Our target is a DUF2750 domain-containing protein from Bacillaceae. Its binding site combines an exposed strand edge with neighbouring strands, loops and the start of a helix.

Here is the target: MNKIEIEKTMQMEPRKRYEYFIKKIVDFEEVWSLSNEKGWVTSKASDGSLMLHFWPTKEHAKLCAIKEWENSTPESIDLEDFVGNWLPGMLNDGVSISIFYNNIDSITLPINKIMEDIEEELENY

And here is the starting minibinder, 63 residues long: QDEKTLYIEIEGDLDKANNEEYMAYLEELLEEILDPDTSYRVYVDFYNEDGESIQRVLEIYPR

In silico complex, binder last:
């Protein structure tokens, strides 16, 4: 992946990064997160609920492995597993989802909306 | 060095999270009211009635 392209997409507005995320994960059939020896990297939403983080590519996730996440590494999740197990499980458990954090901000949408957007994008294939 | 975490929720226009003049104003307000000797990591959640949100991260350093 071109480093300039990665940096350019990291600077996009959150809604545009979300659109890129949906297209990219459907195109490559994978989603990325960060993991360490204790499991998947998490944080807290403002209401105290657990928040999980997802990126469109390995490189985007790696750029966020800084500070408290310095010792984490990117790991991929098959799109089929993401849609079939992760998203429904997170919805059932009240887990918040962070899409394409760029060290400045991230966007969260209702998980049902994310599932609909993925299904809609899949209709193009 | 100890860093405190704050959460701020702002209902309304999510585009404020990308408005640098607004964010600079908010940061100035926080610097005026927060302990000048403490570092803060501030999570600012802009949210709407549709369940969408944008979380912006601010770092406030001691003065």
């Amino acid at each position: 992946m071109n480093k300039i392209e990665i940096e350019k997409t990291m600077q996009m507005e959150p809604r545009k990064r979300y659109e890129y995320f949906i297209k990219k994960i459907v195109d490559f059939e994978e989603v990325w997160s960060l993991s360490n020896e204790k499991g998947w990297v998490t944080s807290k939403a403002s209401d105290g609920s657990l928040m999980l983080h997802f990126w469109p590519t390995k490189e985007h996730a790696k750029l966020c492995a800084i500070k408290e996440w310095e010792n984490s590494t990117p790991e991929s999740i098959d799109l089929e597993d993401f849609v079939g197990n992760w998203l429904p499980g997170m919805l059932n458990d009240g887990v918040s989802i962070s899409i394409f954090y760029n060290n400045i901000d991230s966007i969260t949408l209702p998980i049902n909306k994310i599932m609909e957007d993925i299904e809609e994008e899949l209709e193009n294939y | 060095q100890d860093e405190k975490t704050l959460y701020i929720e702002i209902e309304g226009d999510l585009d404020k999270a990308n408005n640098e003049e607004y964010m600079a104003y908010l940061e100035e307000l926080l610097e005026e009211i927060l302990d000048p000797d403490t570092s803060y990591r501030v999570y600012v959640d802009f949210y709407n009635e549709d369940g969408e949100s944008i979380q912006r991260v601010l770092e406030i350093y001691p003065r």

The binder's third strand lies along that edge, with Ser53, Gln55 and Val57 making backbone hydrogen bonds to target Thr108, Ser106 and Ile104. The target's Pro14 and Arg15 sit toward one end of this pairing, and its Lys67 and Glu68 toward the other. Every structure and outcome here is computed, with no binding measurements behind it. Each mutant is made from, and compared with, the best design so far, which I'll call the template.

In the Ser53→Thr mutant, the binder's predicted hold on the target is essentially unchanged. Either residue on the third strand bonds to target Thr108 through the backbone, which presumably leaves the added methyl group little to do. We keep serine.

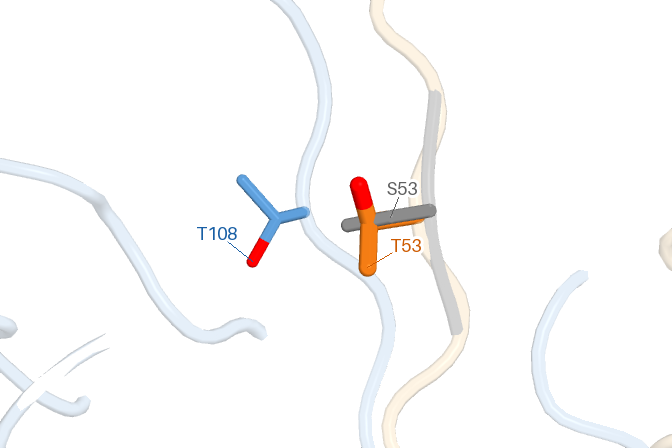
Ser53→Thr beside target Thr108, with the old side chain gray, the new one orange and the target blue. These views use one predicted model apiece and draw its polar contacts as dashes; the description keeps to bonds found in a majority of the models.

The outcome of Arg41→Lys/Tyr47→Lys, both on the second strand, is a predicted gain in binding. Lys41 keeps the salt bridge to target Glu68 without arginine's close approach to the positive target Lys67. Lys47 forms a salt bridge with target Asp47, where tyrosine had no lasting partner. Elsewhere, binder Tyr7 and Gln55 gain contacts, while Glu9 and Asn18 give some up. Better charge matching may be the reason, though we can't credit either replacement alone. Both enter the template.

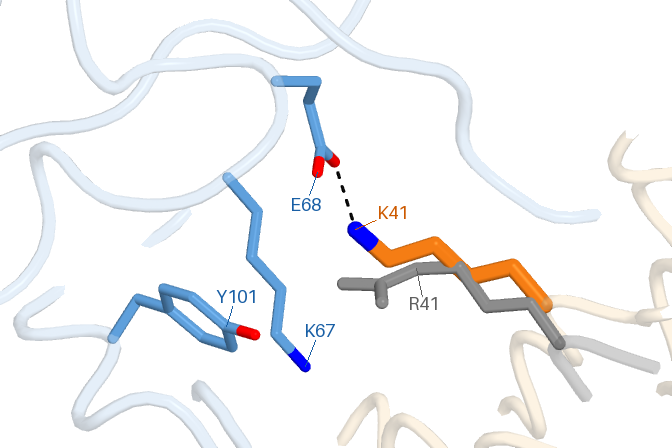
Arg41→Lys with target Lys67, Glu68 and Tyr101.

I'd call Glu52→Ile, on the third strand, a winner for predicted binding. Glutamate formed a salt bridge with target Arg15; isoleucine instead nestles against target Ile107 and Leu109. Covering those hydrophobic side chains seems to outweigh the lost charge pair, even as binder Lys47 loses its new salt bridge and Gln55 leaves target Met51. Ile52 is carried forward.

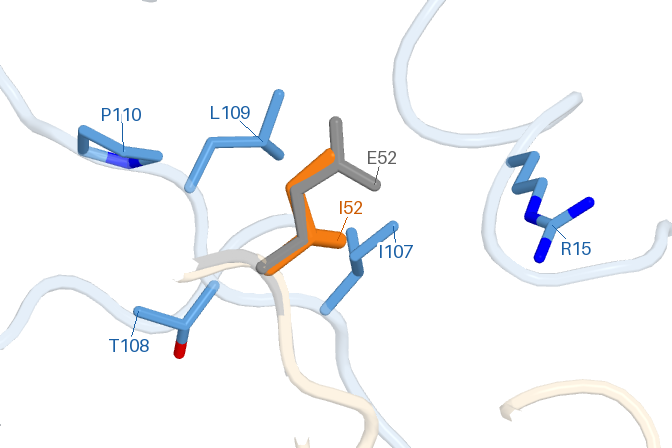
Glu52→Ile with target Arg15, Ile107 and Leu109.

Under Ile52→Phe, the computed affinity moves sharply downward. Isoleucine rested on target Ile107 and Leu109, but this mutant can't be placed reliably on the target, so there are no new contacts to read. Perhaps the rigid ring is too large for that patch. Isoleucine stays.

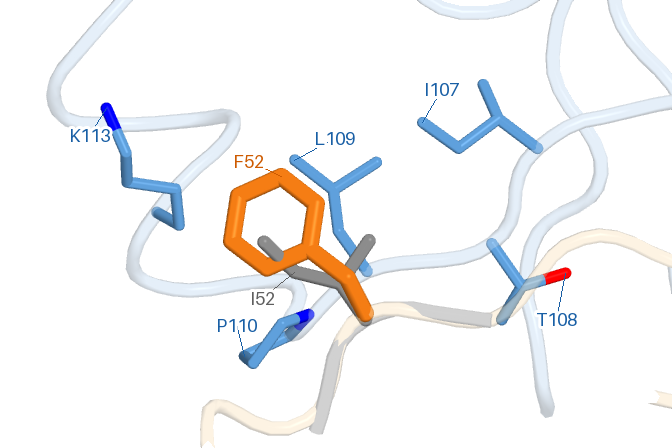
Ile52→Phe with target Ile107, Leu109, Pro110 and Lys113.

So here's the deal with Asp15→Asn, in the first helix: it is predicted to bind about the same. The salt bridge to target Arg15 fades to a glancing contact, and binder Tyr7 comes off target Ser46. The negative charge appears dispensable, but with nothing gained, the template keeps aspartate.

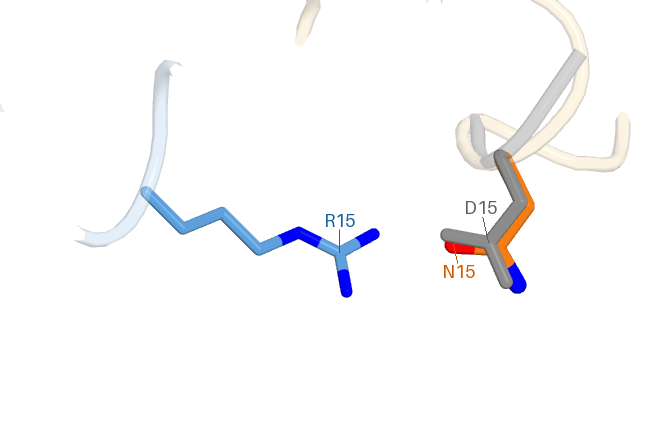
Asp15→Asn beside target Arg15.

Introducing Met23→Ile raises predicted binding. Neither residue at this second-helix position makes lasting contact with the target, so the interface doesn't explain the result. An effect on the binder's own fold is possible, though that is a guess. Ile23 joins the template.

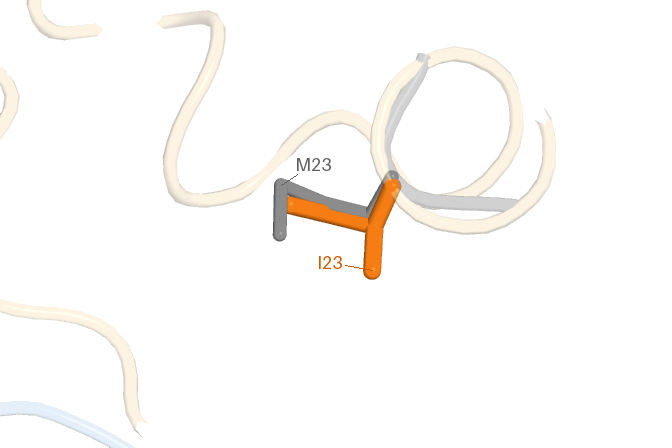
Met23→Ile, with no target residue near enough to draw.

In the Val57→Arg mutant, the binder's modelled hold is about as before. The third strand keeps its backbone bond to target Ile104, while the side chain trades packing against target Tyr101 for a salt bridge to Glu68. That also brings it near the target's Lys67, so the gains and costs may cancel. Valine remains.

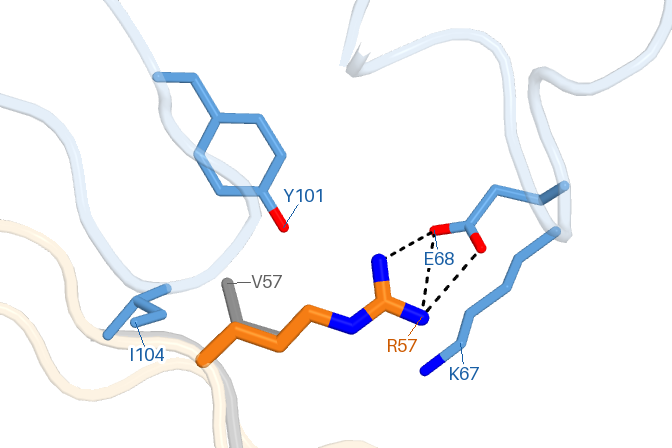
Val57→Arg with target Lys67, Glu68, Tyr101 and Ile104.

The outcome of Arg56→Met, next door on that strand, is a loss of predicted binding. Arginine lies against target Ile104, whereas methionine only grazes Ile104 and Asp105. Binder Glu9 also loses its hydrogen bond to target Ser46, although Tyr7 picks up target Ala45. Arginine's long side chain probably provides useful packing, and we keep it.

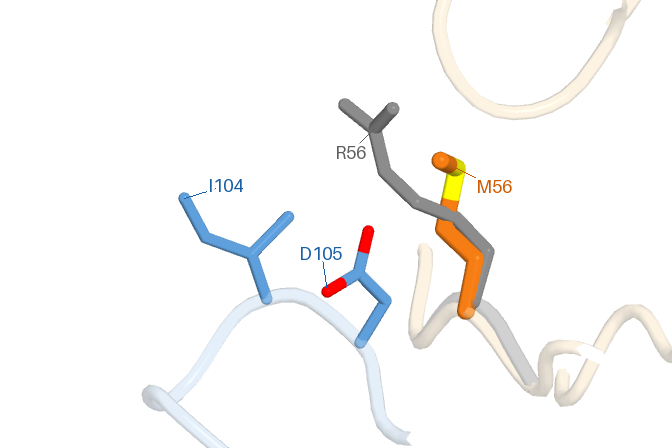
Arg56→Met beside target Ile104 and Asp105.

I'd call Leu14→Gln, in the first helix, a heavy loser for predicted binding. Leucine only brushes target Arg15, and glutamine actually hydrogen-bonds to it, so the contacts don't account for the drop. Leucine may be needed for hydrophobic packing within the binder. It stays in the template.

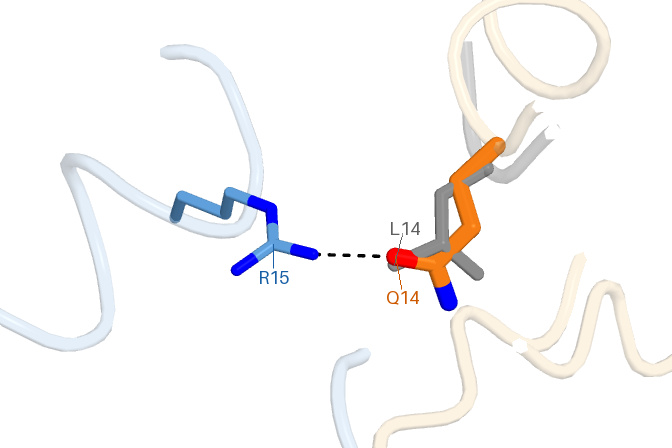
Leu14→Gln beside target Arg15.

Under Ile54→Lys, the expected affinity falls steeply. From the middle of the third strand, isoleucine presses against target Pro14, Asp105 and Ile107; with lysine, no dependable bound arrangement emerges. Despite the nearby aspartate, this largely nonpolar spot seems a poor home for a charge. We retain isoleucine.

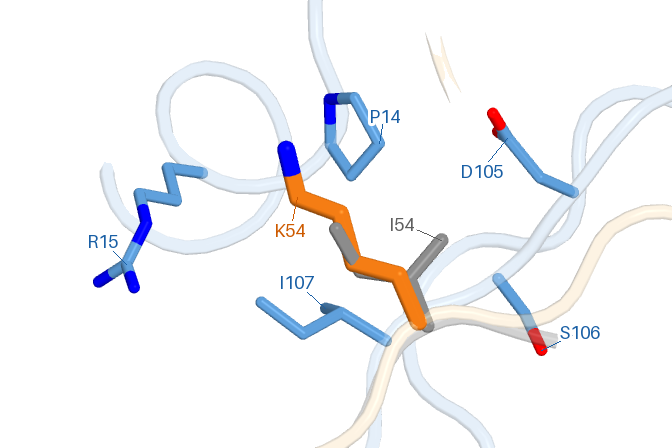
Ile54→Lys, laid onto the template's pose, with target Pro14, Asp105 and Ile107.

Here's the deal with Gln55→Arg: it is predicted to bind better. This third-strand position keeps its backbone pairing with target Ser106 and its hydrogen bond to the backbone of target Lys44, and now also leans on target Met51. The longer reach plausibly helps, even though binder Asp45 loses its hydrogen bonding and packing with target Ser46. Arg55 goes into the template.

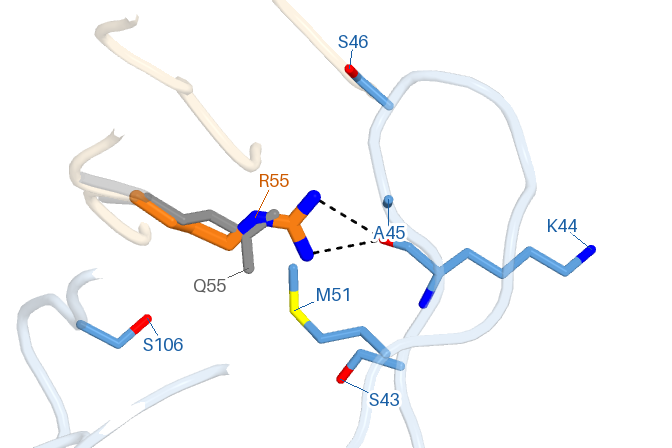
Gln55→Arg with target Lys44, Ser46, Met51 and Ser106.

Introducing Glu59→Gln leaves predicted binding more or less intact. Further along the third strand, glutamate pairs with target Lys67, which neutral glutamine scarcely reaches. This salt bridge apparently adds little, perhaps because water competes for both charges. The template is unchanged.

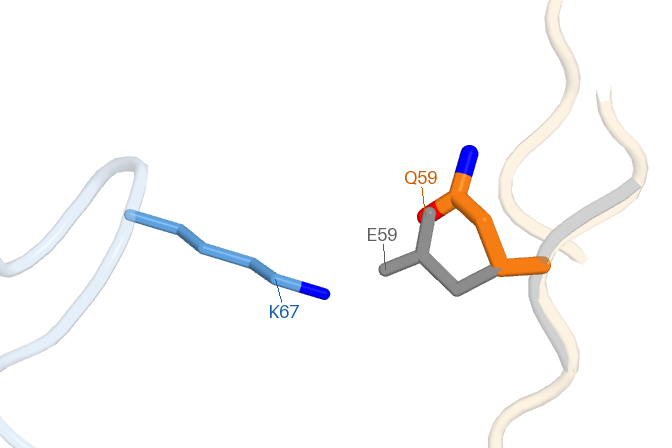
Glu59→Gln beside target Lys67.

In the Ile52→Gln mutant, the binder's computed hold is weaker. Glutamine still meets target Leu109 but gives up isoleucine's contact with Ile107. Taken with glutamate and phenylalanine, this suggests the position needs a side chain that is both nonpolar and moderate in size. Ile52 stays.

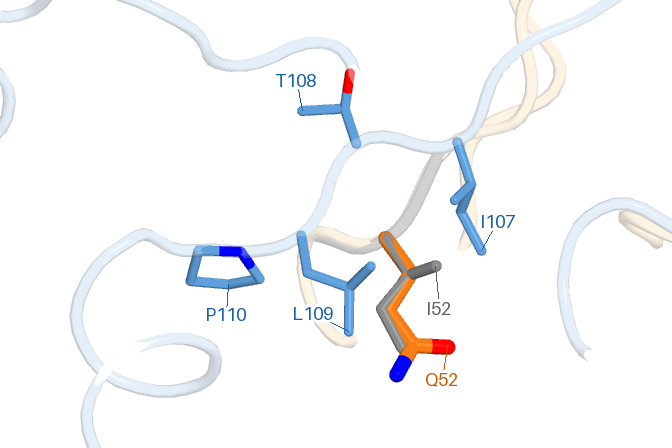
Ile52→Gln with target Ile107, Thr108, Leu109 and Pro110.

The outcome of Val57→Trp is no real change in predicted binding. Tryptophan preserves valine's backbone bond and its contact with target Tyr101, spreads over target His53, Trp69, Ile104 and Asp105, and hydrogen-bonds to Ser106. All that extra contact brings no evident benefit, possibly because fitting the ring has a cost. We stay with valine.

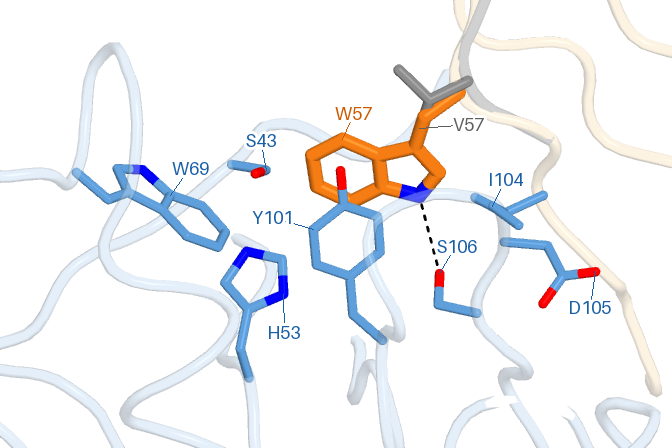
Val57→Trp with target His53, Trp69, Tyr101, Ile104, Asp105 and Ser106.

I'd call Ile54→Val/Glu59→Pro neutral for predicted binding. Like isoleucine, valine sits against target Pro14, Asp105 and Ile107, while proline gives up the salt bridge to target Lys67. The smaller branched side chain seems sufficient, and position 59 may tolerate proline because it lies beyond the stretch paired with the target. Neither replacement is kept.

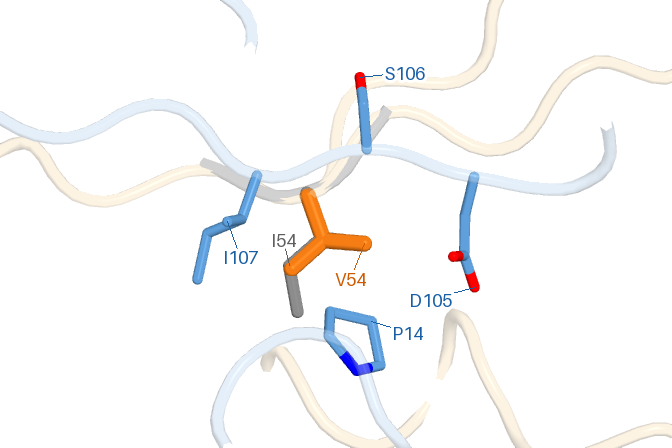
Ile54→Val with target Pro14, Asp105 and Ile107.

Under Asp15→Tyr, the modelled affinity drops a long way. Aspartate paired with target Arg15 from the first helix, and the mutant yields no trustworthy complex to inspect. Since asparagine was tolerated, I suspect the ring's bulk more than the missing charge. Aspartate remains.

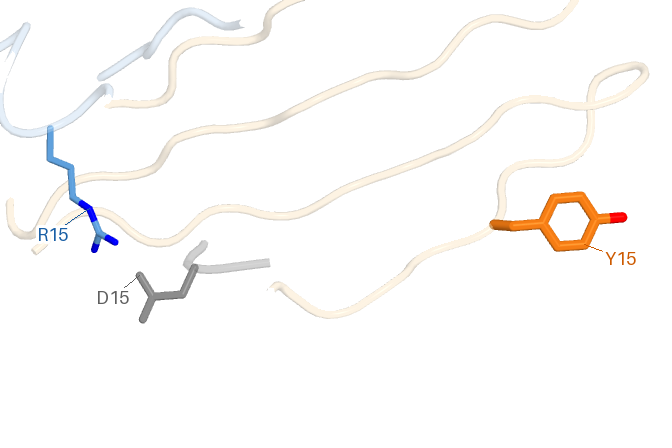
Asp15→Tyr, laid onto the template's pose, beside target Arg15.

The best design overall carries Met23→Ile/Arg41→Lys/Tyr47→Lys/Glu52→Ile/Gln55→Arg. It is predicted to bind far better than the starting design, with a confidently modelled interface.

Here is its sequence: QDEKTLYIEIEGDLDKANNEEYIAYLEELLEEILDPDTSYKVYVDFKNEDGISIRRVLEIYPR

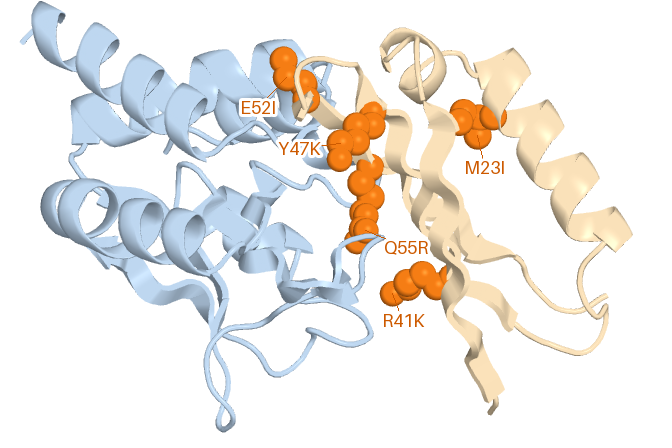
The whole final complex, with the target pale blue, the binder pale orange and side chains that differ from the start as orange spheres.

So what does this target want? The predictions favor a binder strand that pairs with the target's edge through the backbone at positions 53, 55 and 57. Between and beside those bonds, they favor branched hydrophobic side chains: isoleucine at 52 against target Ile107 and Leu109, and isoleucine or perhaps valine at 54 against target Pro14 and Ile107. Arginine suits both 55, reaching target Lys44 and Met51, and 56, lying on target Ile104. Away from that strand, they favor the lysines at 41 and 47, tested only together, and isoleucine at 23.

Binder position 57 accepts quite different side chains, and the salt bridges from 15 and 59 each look optional. What the predictions advise against is a polar or charged residue at 52, lysine at 54, methionine at 56, a bulky ring at 52 or 15, and trading Leu14 for glutamine, even when that buys a hydrogen bond.